# Side-chain changes in a minibinder against a Massilia DUF4265 protein

A lone arginine stands out on one face of the DUF4265 domain-containing protein from Massilia. It is the only positively charged residue in a site otherwise made largely of aromatic, aliphatic and acidic side chains. A 67-residue minibinder meets this face through its first and third helices. All structures and binding effects described here are calculated, and none is measured.

Target sequence: MNYKKTVIDVCIREDAVAPVFENLPAFDLGNHTYELLASPGLALNLAKGDIIDITEPGKPAVIVRRGGNFCIQIYADDISDDDINALDHALSIQLHGSVDGRFGGSIAISIPASAGMDKVAELLDPFTARTGHPWYFCNIYKNFENFDDDTLLDWWR

Starting binder sequence: SAREKFIEFLNEALDDGDKLIEEHKDDSKEEILEEAIKLISEYEEEGYPSSVITLLFYYLLDVILKQ

Modelled complex:
């Protein structure tokens, strides 16, 4: 069973002159479905391991099944490679997580949700204290595009 | 919040990109690309987040090349 690795375009903004996309590595599962191989740095409500449907490429992806990872995003241009590598190492050792990518000031992180939200905060809050850069859960909110609405989903419980 | 500011910067940049395309819709691809490079340079000089600048550039390239 060897699904083909590819890079897909995931819509992050569908209005105006043309839709805006983020490129993500994925397994092609057929029938316009894909398994994400990395958490996004810009797209919301998605994480590494999610099975998504992109029947309408210029529209937001539809989640077929969540893969069990939290997606965390950090928006900062000035994080050194050493700090990224240390963060990736700590994620790997403590929570079985990873830094999945950096695209010029946007850092994508995956953490198995079985770690629990408290453990994520225990690891990442010291990073914020040292660097001044806040971190954000990106796939736990029911109304993820409304940043004033912190109503939680429950898929990780 | 830092997230809200980042999204505001991103949307501002993409809206400026759309305005550039509309203002130059009768120009050649080469002329539009020259204006796009100028816009990118202005954002760099103003210190916008590099991911915003990179995404704006790739967005403009995609739109210009598909015309």
């Amino acid at each position: 069973m060897n699904y083909k690795k590819t890079v897909i375009d995931v819509c992050i903004r569908e209005d105006a002159v043309a839709p805006v996309f983020e490129n993500l590595p994925a397994f092609d599962l057929g029938n316009h479905t894909y398994e994400l191989l990395a958490s996004p740095g810009l797209a919301l409500n998605l994480a590494k391991g999610d099975i998504i449907d992109i029947t309408e490429p210029g529209k937001p992806a539809v989640i077929v099944r969540r893969g069990g990872n939290f997606c965390i995003q950090i928006y900062a241009d000035d994080i050194s490679d050493d700090d990224i590598n240390a963060l990736d190492h700590a994620l790997s050792i403590q929570l079985h997580g990873s830094v999945d990518g950096r695209f010029g000031g946007s850092i994508a992180i995956s953490i198995p949700a079985s770690a629990g939200m408290d453990k994520v905060a225990e690891l990442l809050d010291p990073f914020t204290a040292r660097t001044g850069h806040p971190w954000y859960f990106c796939n736990i909110y029911k109304n993820f595009e409304n940043f004033d609405d912190d109503t939680l989903l429950d898929w990780w419980r | 919040s830092a997230r809200e500011k980042f999204i505001e910067f991103l949307n501002e940049a993409l809206d400026d990109g759309d305005k550039l395309i509309e203002e130059h819709k009768d120009d050649s691809k080469e002329e539009i690309l020259e204006e796009a490079i100028k816009l990118i340079s202005e954002y760099e000089e103003e210190g916008y987040p590099s991911s915003v600048i990179t995404l704006l550039f790739y967005y403009l390239l995609d739109v210009i090349l598909k015309q």

Each round mutates the best design so far and is compared with it.

## Helix 3 and the preceding loop

Round 1 makes L55T in helix 3, where the binder's leucine lies against target Val20 and Leu42. The variant is predicted to bind more tightly, and the mutation is kept. Threonine only grazes those residues, so the contacts do not explain the gain, although a smaller side chain may relieve crowding.

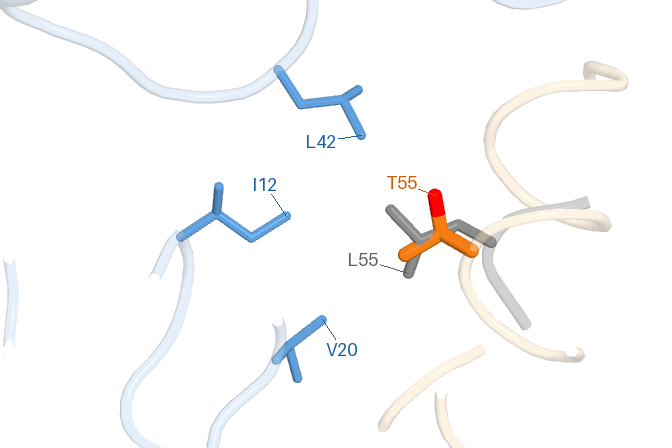
L55T beside target Ile12, Val20 and Leu42, with the old side chain gray, the new one orange and target residues blue. Throughout, dashed lines are the polar contacts of just the one model drawn; some don't hold up in repeat predictions, and the text doesn't count them.

Round 2 tests Y48R at a binder loop tyrosine that just brushes target Asp77. Predicted binding is essentially unchanged, and the tyrosine stays. Arginine is equally peripheral and forms no salt bridge with the aspartate, which probably leaves its charge little to contribute.

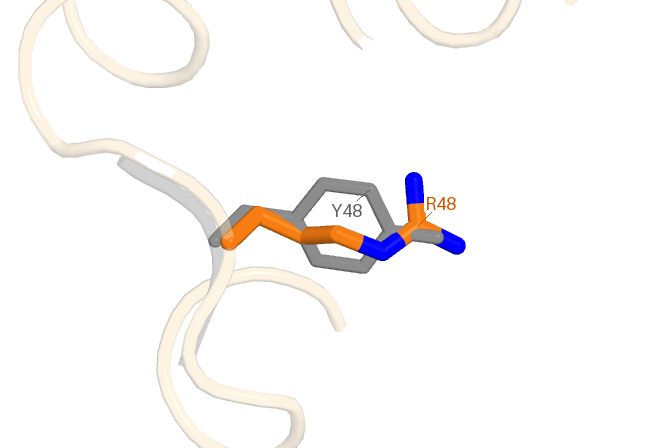
Y48R, with no target residue near enough to be drawn.

## The two helices and their target contacts

Round 3 combines Y48A in that loop with D18W in helix 1. Binder Asp18 forms a salt bridge with target Arg13 and rests on Val17, though it also lies near the like-charged target Asp15. The calculation strongly disfavors the pair, and it is dropped. Tryptophan makes only glancing contact with target Asp15, alanine remains marginal, and binder Tyr59 loses its hydrogen bonds to target Asp15 and the Ala18 backbone. A bulky ring may fit this polar spot poorly, but the mutations' effects cannot be separated.

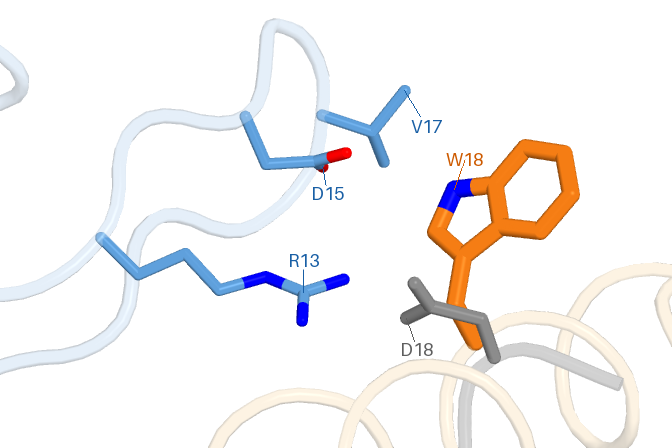
D18W with target Arg13, Asp15 and Val17.

Round 4 pairs R3Y with S51T. Binder Arg3 lies against target Tyr75, Tyr136 and Phe147 and hydrogen-bonds to the Phe137 backbone, while binder Ser51 sits on target Phe103 and Gly104. Predicted binding is weaker, so neither is retained. Tyrosine adds contact with target Leu44 but gives up the Phe137 bond, and threonine shifts toward target Gly105 and Ser106. Binder Ala2 also loses its backbone bond to target Tyr136. Either mutation could be disturbing the fit.

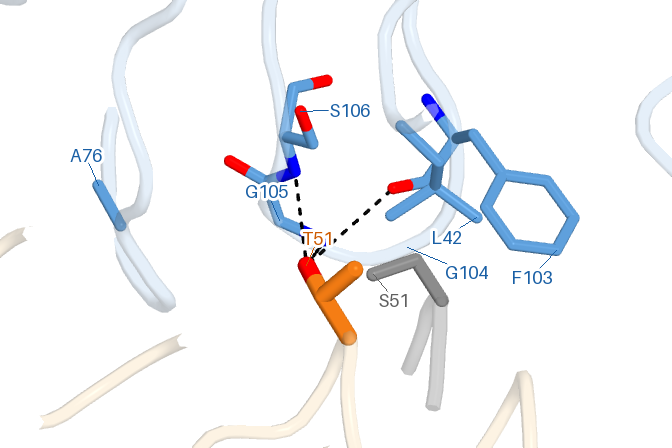
S51T among target residues including Phe103, Gly104, Gly105 and Ser106.

## Helix 1 at the aromatic patch

In round 5, F6L replaces a binder phenylalanine that contacts both target Leu42 and Tyr75. The variant is predicted to bind more weakly and is set aside. Leucine retains only the Tyr75 contact, suggesting that the broad ring is needed to span this hydrophobic surface.

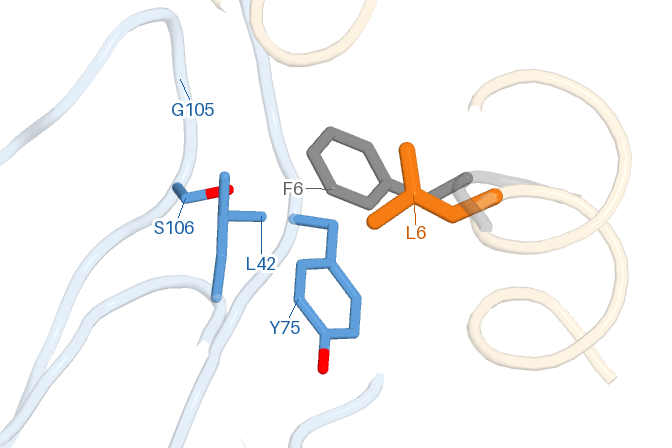
F6L with target Leu42, Tyr75, Gly105 and Ser106.

Round 6 introduces I7Y, at a binder isoleucine that leans on target Phe147. The calculation favors the mutation, which joins L55T in the best design so far. Tyrosine keeps that contact, extends to target Leu44 and Tyr75, and hydrogen-bonds to Gln73 and the Leu42 backbone. The likely advantage is a ring that fills hydrophobic space while delivering a hydroxyl to polar partners.

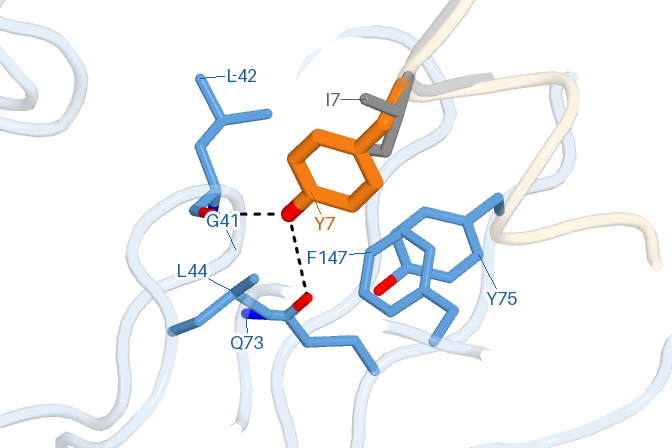
I7Y among target Gly41, Leu42, Leu44, Gln73, Tyr75 and Phe147.

## The beginnings of helices 3 and 1

Round 7 makes S50R, where the binder's serine hydrogen-bonds to target Asp77 and the Gly104 backbone. Predicted binding is about the same, and serine remains. Arginine engages Asp77 through hydrogen bonds involving backbone atoms, without a salt bridge, and binder Ser51 loses its backbone bond to target Gly104. The site appears to tolerate this rearrangement without rewarding the charge.

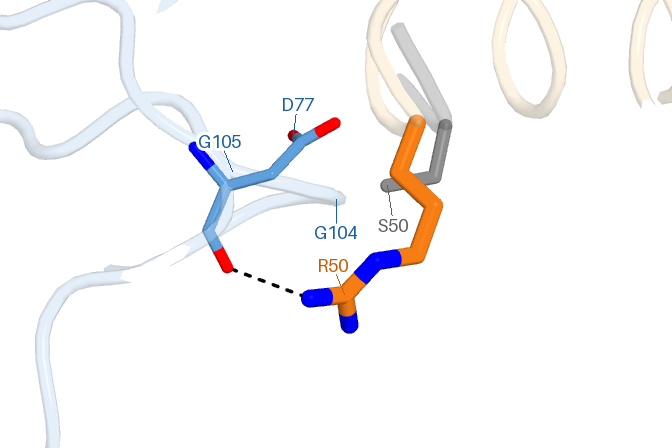
S50R near target Asp77, Gly104 and Gly105.

Round 8 tests A2P. Binder Ala2 touches target Pro134 and Tyr136 and bonds to the latter through its backbone. The calculation is indifferent, and alanine is retained. Proline, which has no backbone NH, keeps only the Pro134 contact, so the lost bond may be dispensable.

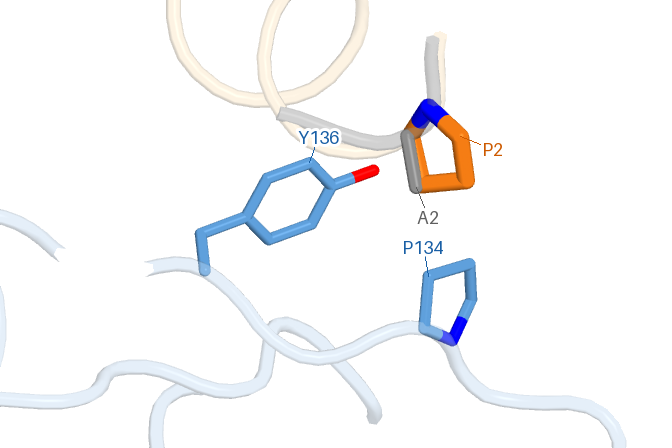
A2P beside target Pro134 and Tyr136.

## Contacts along the length of the site

Round 9 applies F6V to the binder ring that spans target Leu42 and Tyr75. The mutation is disfavored by the calculation and discarded. Valine, like leucine, reaches only Tyr75, and neighboring binder Tyr7 loses its hydrogen bond to target Gln73. Phenylalanine may therefore both cover Leu42 and help seat the adjacent tyrosine.

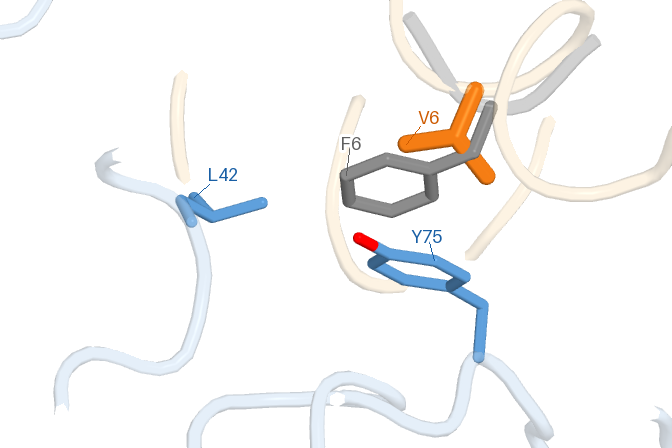
F6V with target Leu42 and Tyr75.

Round 10 combines R3Q and Y59L. Binder Arg3 lies in the target's aromatic patch, while binder Tyr59 covers target Ala18 and Val20 and bonds to the Ala18 backbone. Predicted binding hardly moves, and the pair is not adopted. Glutamine preserves the aromatic contacts and hydrogen-bonds to target Tyr75 in place of Phe137, whereas leucine only skims target Ala18, Pro19 and Val20. Both changes may be tolerated, or one may offset the other.

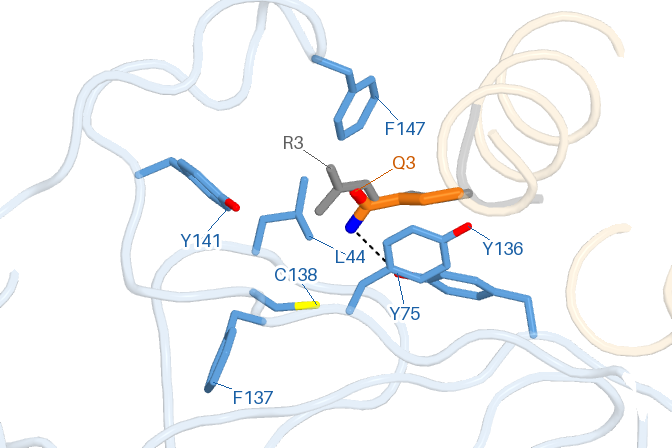
R3Q among target residues including Tyr75, Tyr136, Phe137 and Phe147.

In round 11, E4A shortens a binder glutamate that touches target Phe147 and lies near the like-charged Asp148. The variant is predicted to bind about as well, and glutamate stays. Alanine removes the charge but nearly all the Phe147 contact too, so reduced repulsion may be balanced by reduced packing.

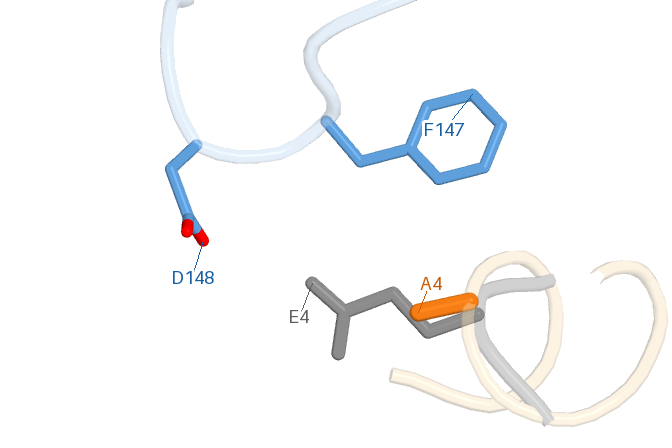
E4A near target Phe147 and Asp148.

Round 12 makes E22I and F57K. Binder Glu22 rests on target Val17, and binder Phe57 in helix 3 has no consistent target contact. Predicted binding is much weaker, and both are rejected. The calculation cannot place the variant reliably, so its contacts are unknown. If Phe57 supports the binder's core, lysine could destabilize the fold, but this pair does not isolate that effect.

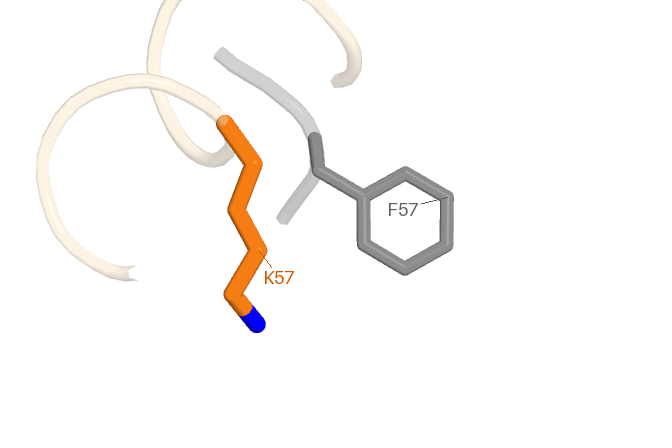
F57K, with the variant superimposed on the earlier design's pose and no target residue close enough to draw.

## Helix 1 from the arginine to the aromatic patch

Round 13 pairs Y7V with N11D. Binder Tyr7 supplies both packing and hydrogen bonds in the aromatic patch, while binder Asn11 only grazes target Arg13. The variant is predicted to bind more weakly and is not kept. Aspartate gains a salt bridge to Arg13, but valine contacts only target Phe147. The new ion pair seems insufficient to replace the tyrosine's interactions.

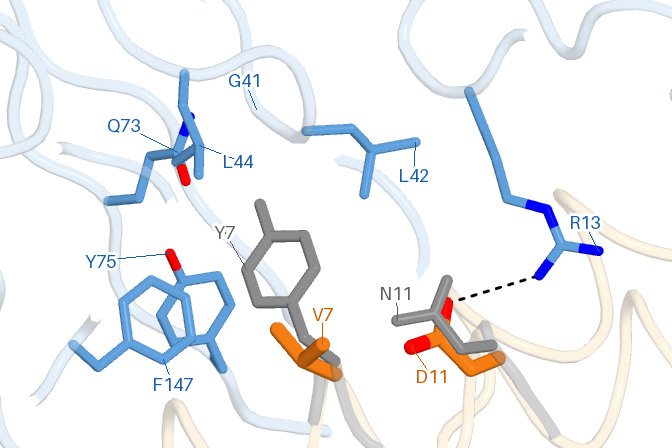
Y7V and N11D with target residues including Arg13, Leu42, Gln73, Tyr75 and Phe147.

Round 14 tests D15E at the binder aspartate that forms a salt bridge with target Arg13. Predicted binding shows no clear change, and aspartate remains. The longer glutamate scarcely meets Arg13, which instead hydrogen-bonds to binder Tyr59. That exchange may compensate for the lost bridge, although binder Ser50 also loses its bonds to target Asp77 and Gly104.

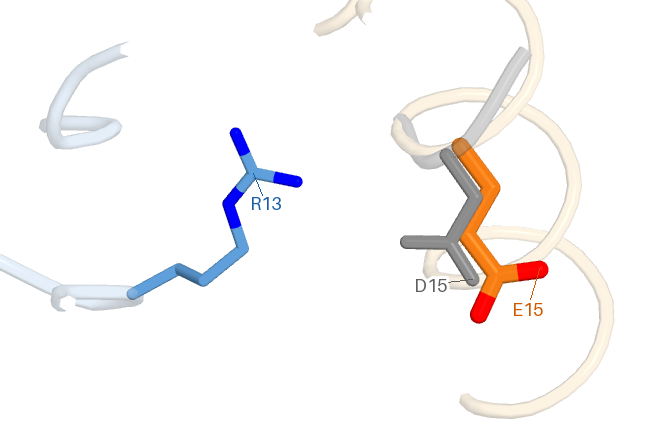
D15E beside target Arg13.

Round 15 combines Y7A with V63R, replacing the binder tyrosine set among target Leu44, Tyr75 and Phe147 and a helix 3 valine that brushes target Ala18. The pair is strongly disfavored by the calculation and dropped. No dependable binding pose emerges. Removing the ring and hydroxyl is a plausible cause, but the arginine may contribute.

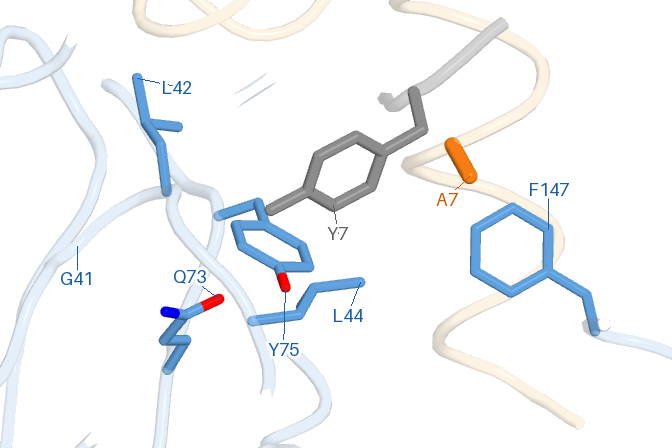
Y7A with target Gly41, Leu42, Leu44, Gln73, Tyr75 and Phe147.

Round 16 makes A2L, where the binder's alanine meets target Pro134 and Tyr136. The calculation has no real preference, so alanine stays. Leucine keeps the Pro134 contact and the backbone bond to Tyr136 but no longer packs against that ring. As with proline, the result suggests a permissive edge position.

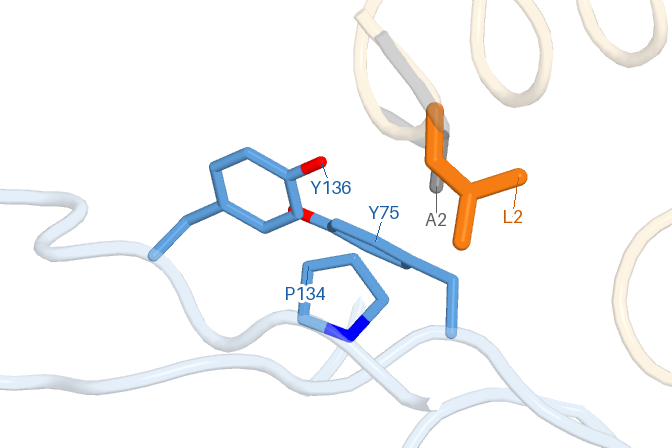
A2L near target Tyr75, Pro134 and Tyr136.

Round 17 joins E4M and Y7K. Both original binder residues touch target Phe147, and Tyr7 also bonds to target Gln73 and the Leu42 backbone. The variant is predicted to bind far more weakly and is discarded. Methionine keeps the Phe147 contact, while lysine reaches target Leu44 and Phe147 but loses Tyr75 and the hydrogen bonds. Binder Arg3 also loses its Tyr75 contact and its backbone bond to Tyr136. A charged, flexible chain probably suits this hydrophobic patch poorly, though methionine's share is unresolved.

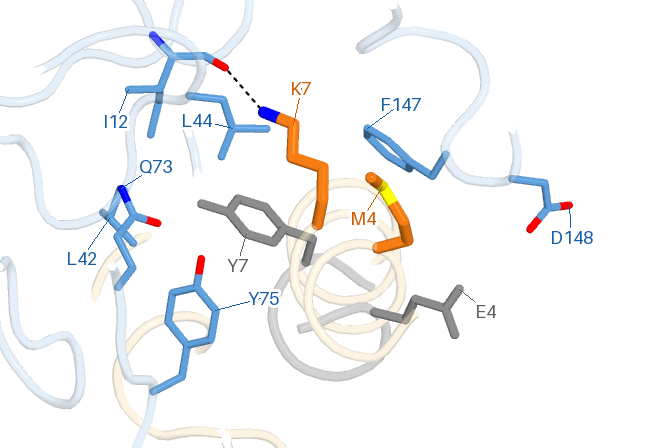
Y7K and E4M with target residues including Leu44, Gln73, Tyr75, Phe147 and Asp148.

## The target loop around Val17

Round 18 makes D18S and Y59W. Binder Asp18 pairs with target Arg13 and touches Val17, while binder Tyr59 lies over target Ala18 and Val20 and bonds to the Ala18 backbone. Predicted binding is stronger, and both mutations are kept. Serine gives up the salt bridge and hydrogen-bonds to target Asp15. Tryptophan covers target Val17, Ala18 and Val20 and bonds to the backbone of Ala18 and Pro19, and binder Val63 now touches Val17. Broader coverage of the loop and a neutral partner for its aspartate may both help, but neither mutation is tested alone.

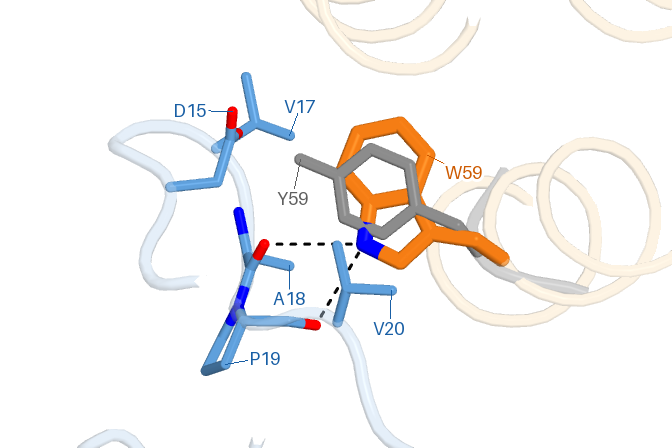
Y59W against target Asp15, Val17, Ala18, Pro19 and Val20.

## The complex as a whole

The best design overall carries I7Y, D18S, L55T and Y59W. It is predicted to bind much more tightly than the starting binder, and its interface is modelled with confidence.

Final binder sequence: SAREKFYEFLNEALDDGSKLIEEHKDDSKEEILEEAIKLISEYEEEGYPSSVITTLFYWLLDVILKQ

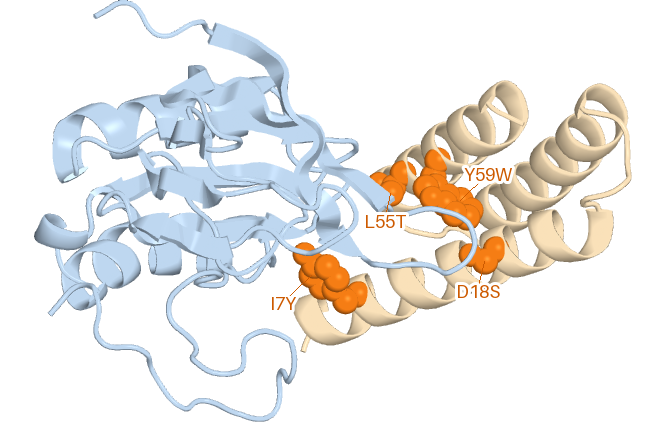
The final complex, with the target pale blue, the binder pale orange and side chains that differ from the start shown as orange spheres.

## What the target wants from a binder

The predictions favor aromatic residues at binder positions 6 and 7. Phenylalanine at 6 spans target Leu42 and Tyr75, while tyrosine at 7 fills the space among target Leu44, Tyr75 and Phe147 and satisfies nearby polar groups. Along helix 3, threonine is favored over leucine at 55. Tryptophan at 59 is favored together with serine at 18, the ring covering the target's Val17 loop and the serine bonding to its Asp15.

Binder Arg3, Asp15, Ser50 and Ser51 supply further polar contacts, although positions 15 and 50 tolerate the replacements tried, as do 2, 4 and 48 in single mutations. Adding arginine near target Asp77 brings no predicted gain. The calculations argue against smaller aliphatic residues at 6 and against giving up the tyrosine at 7. More tentatively, because the evidence comes from paired mutations, they caution against a bulky residue at 18, R3Y with S51T, and a charge in place of binder Phe57.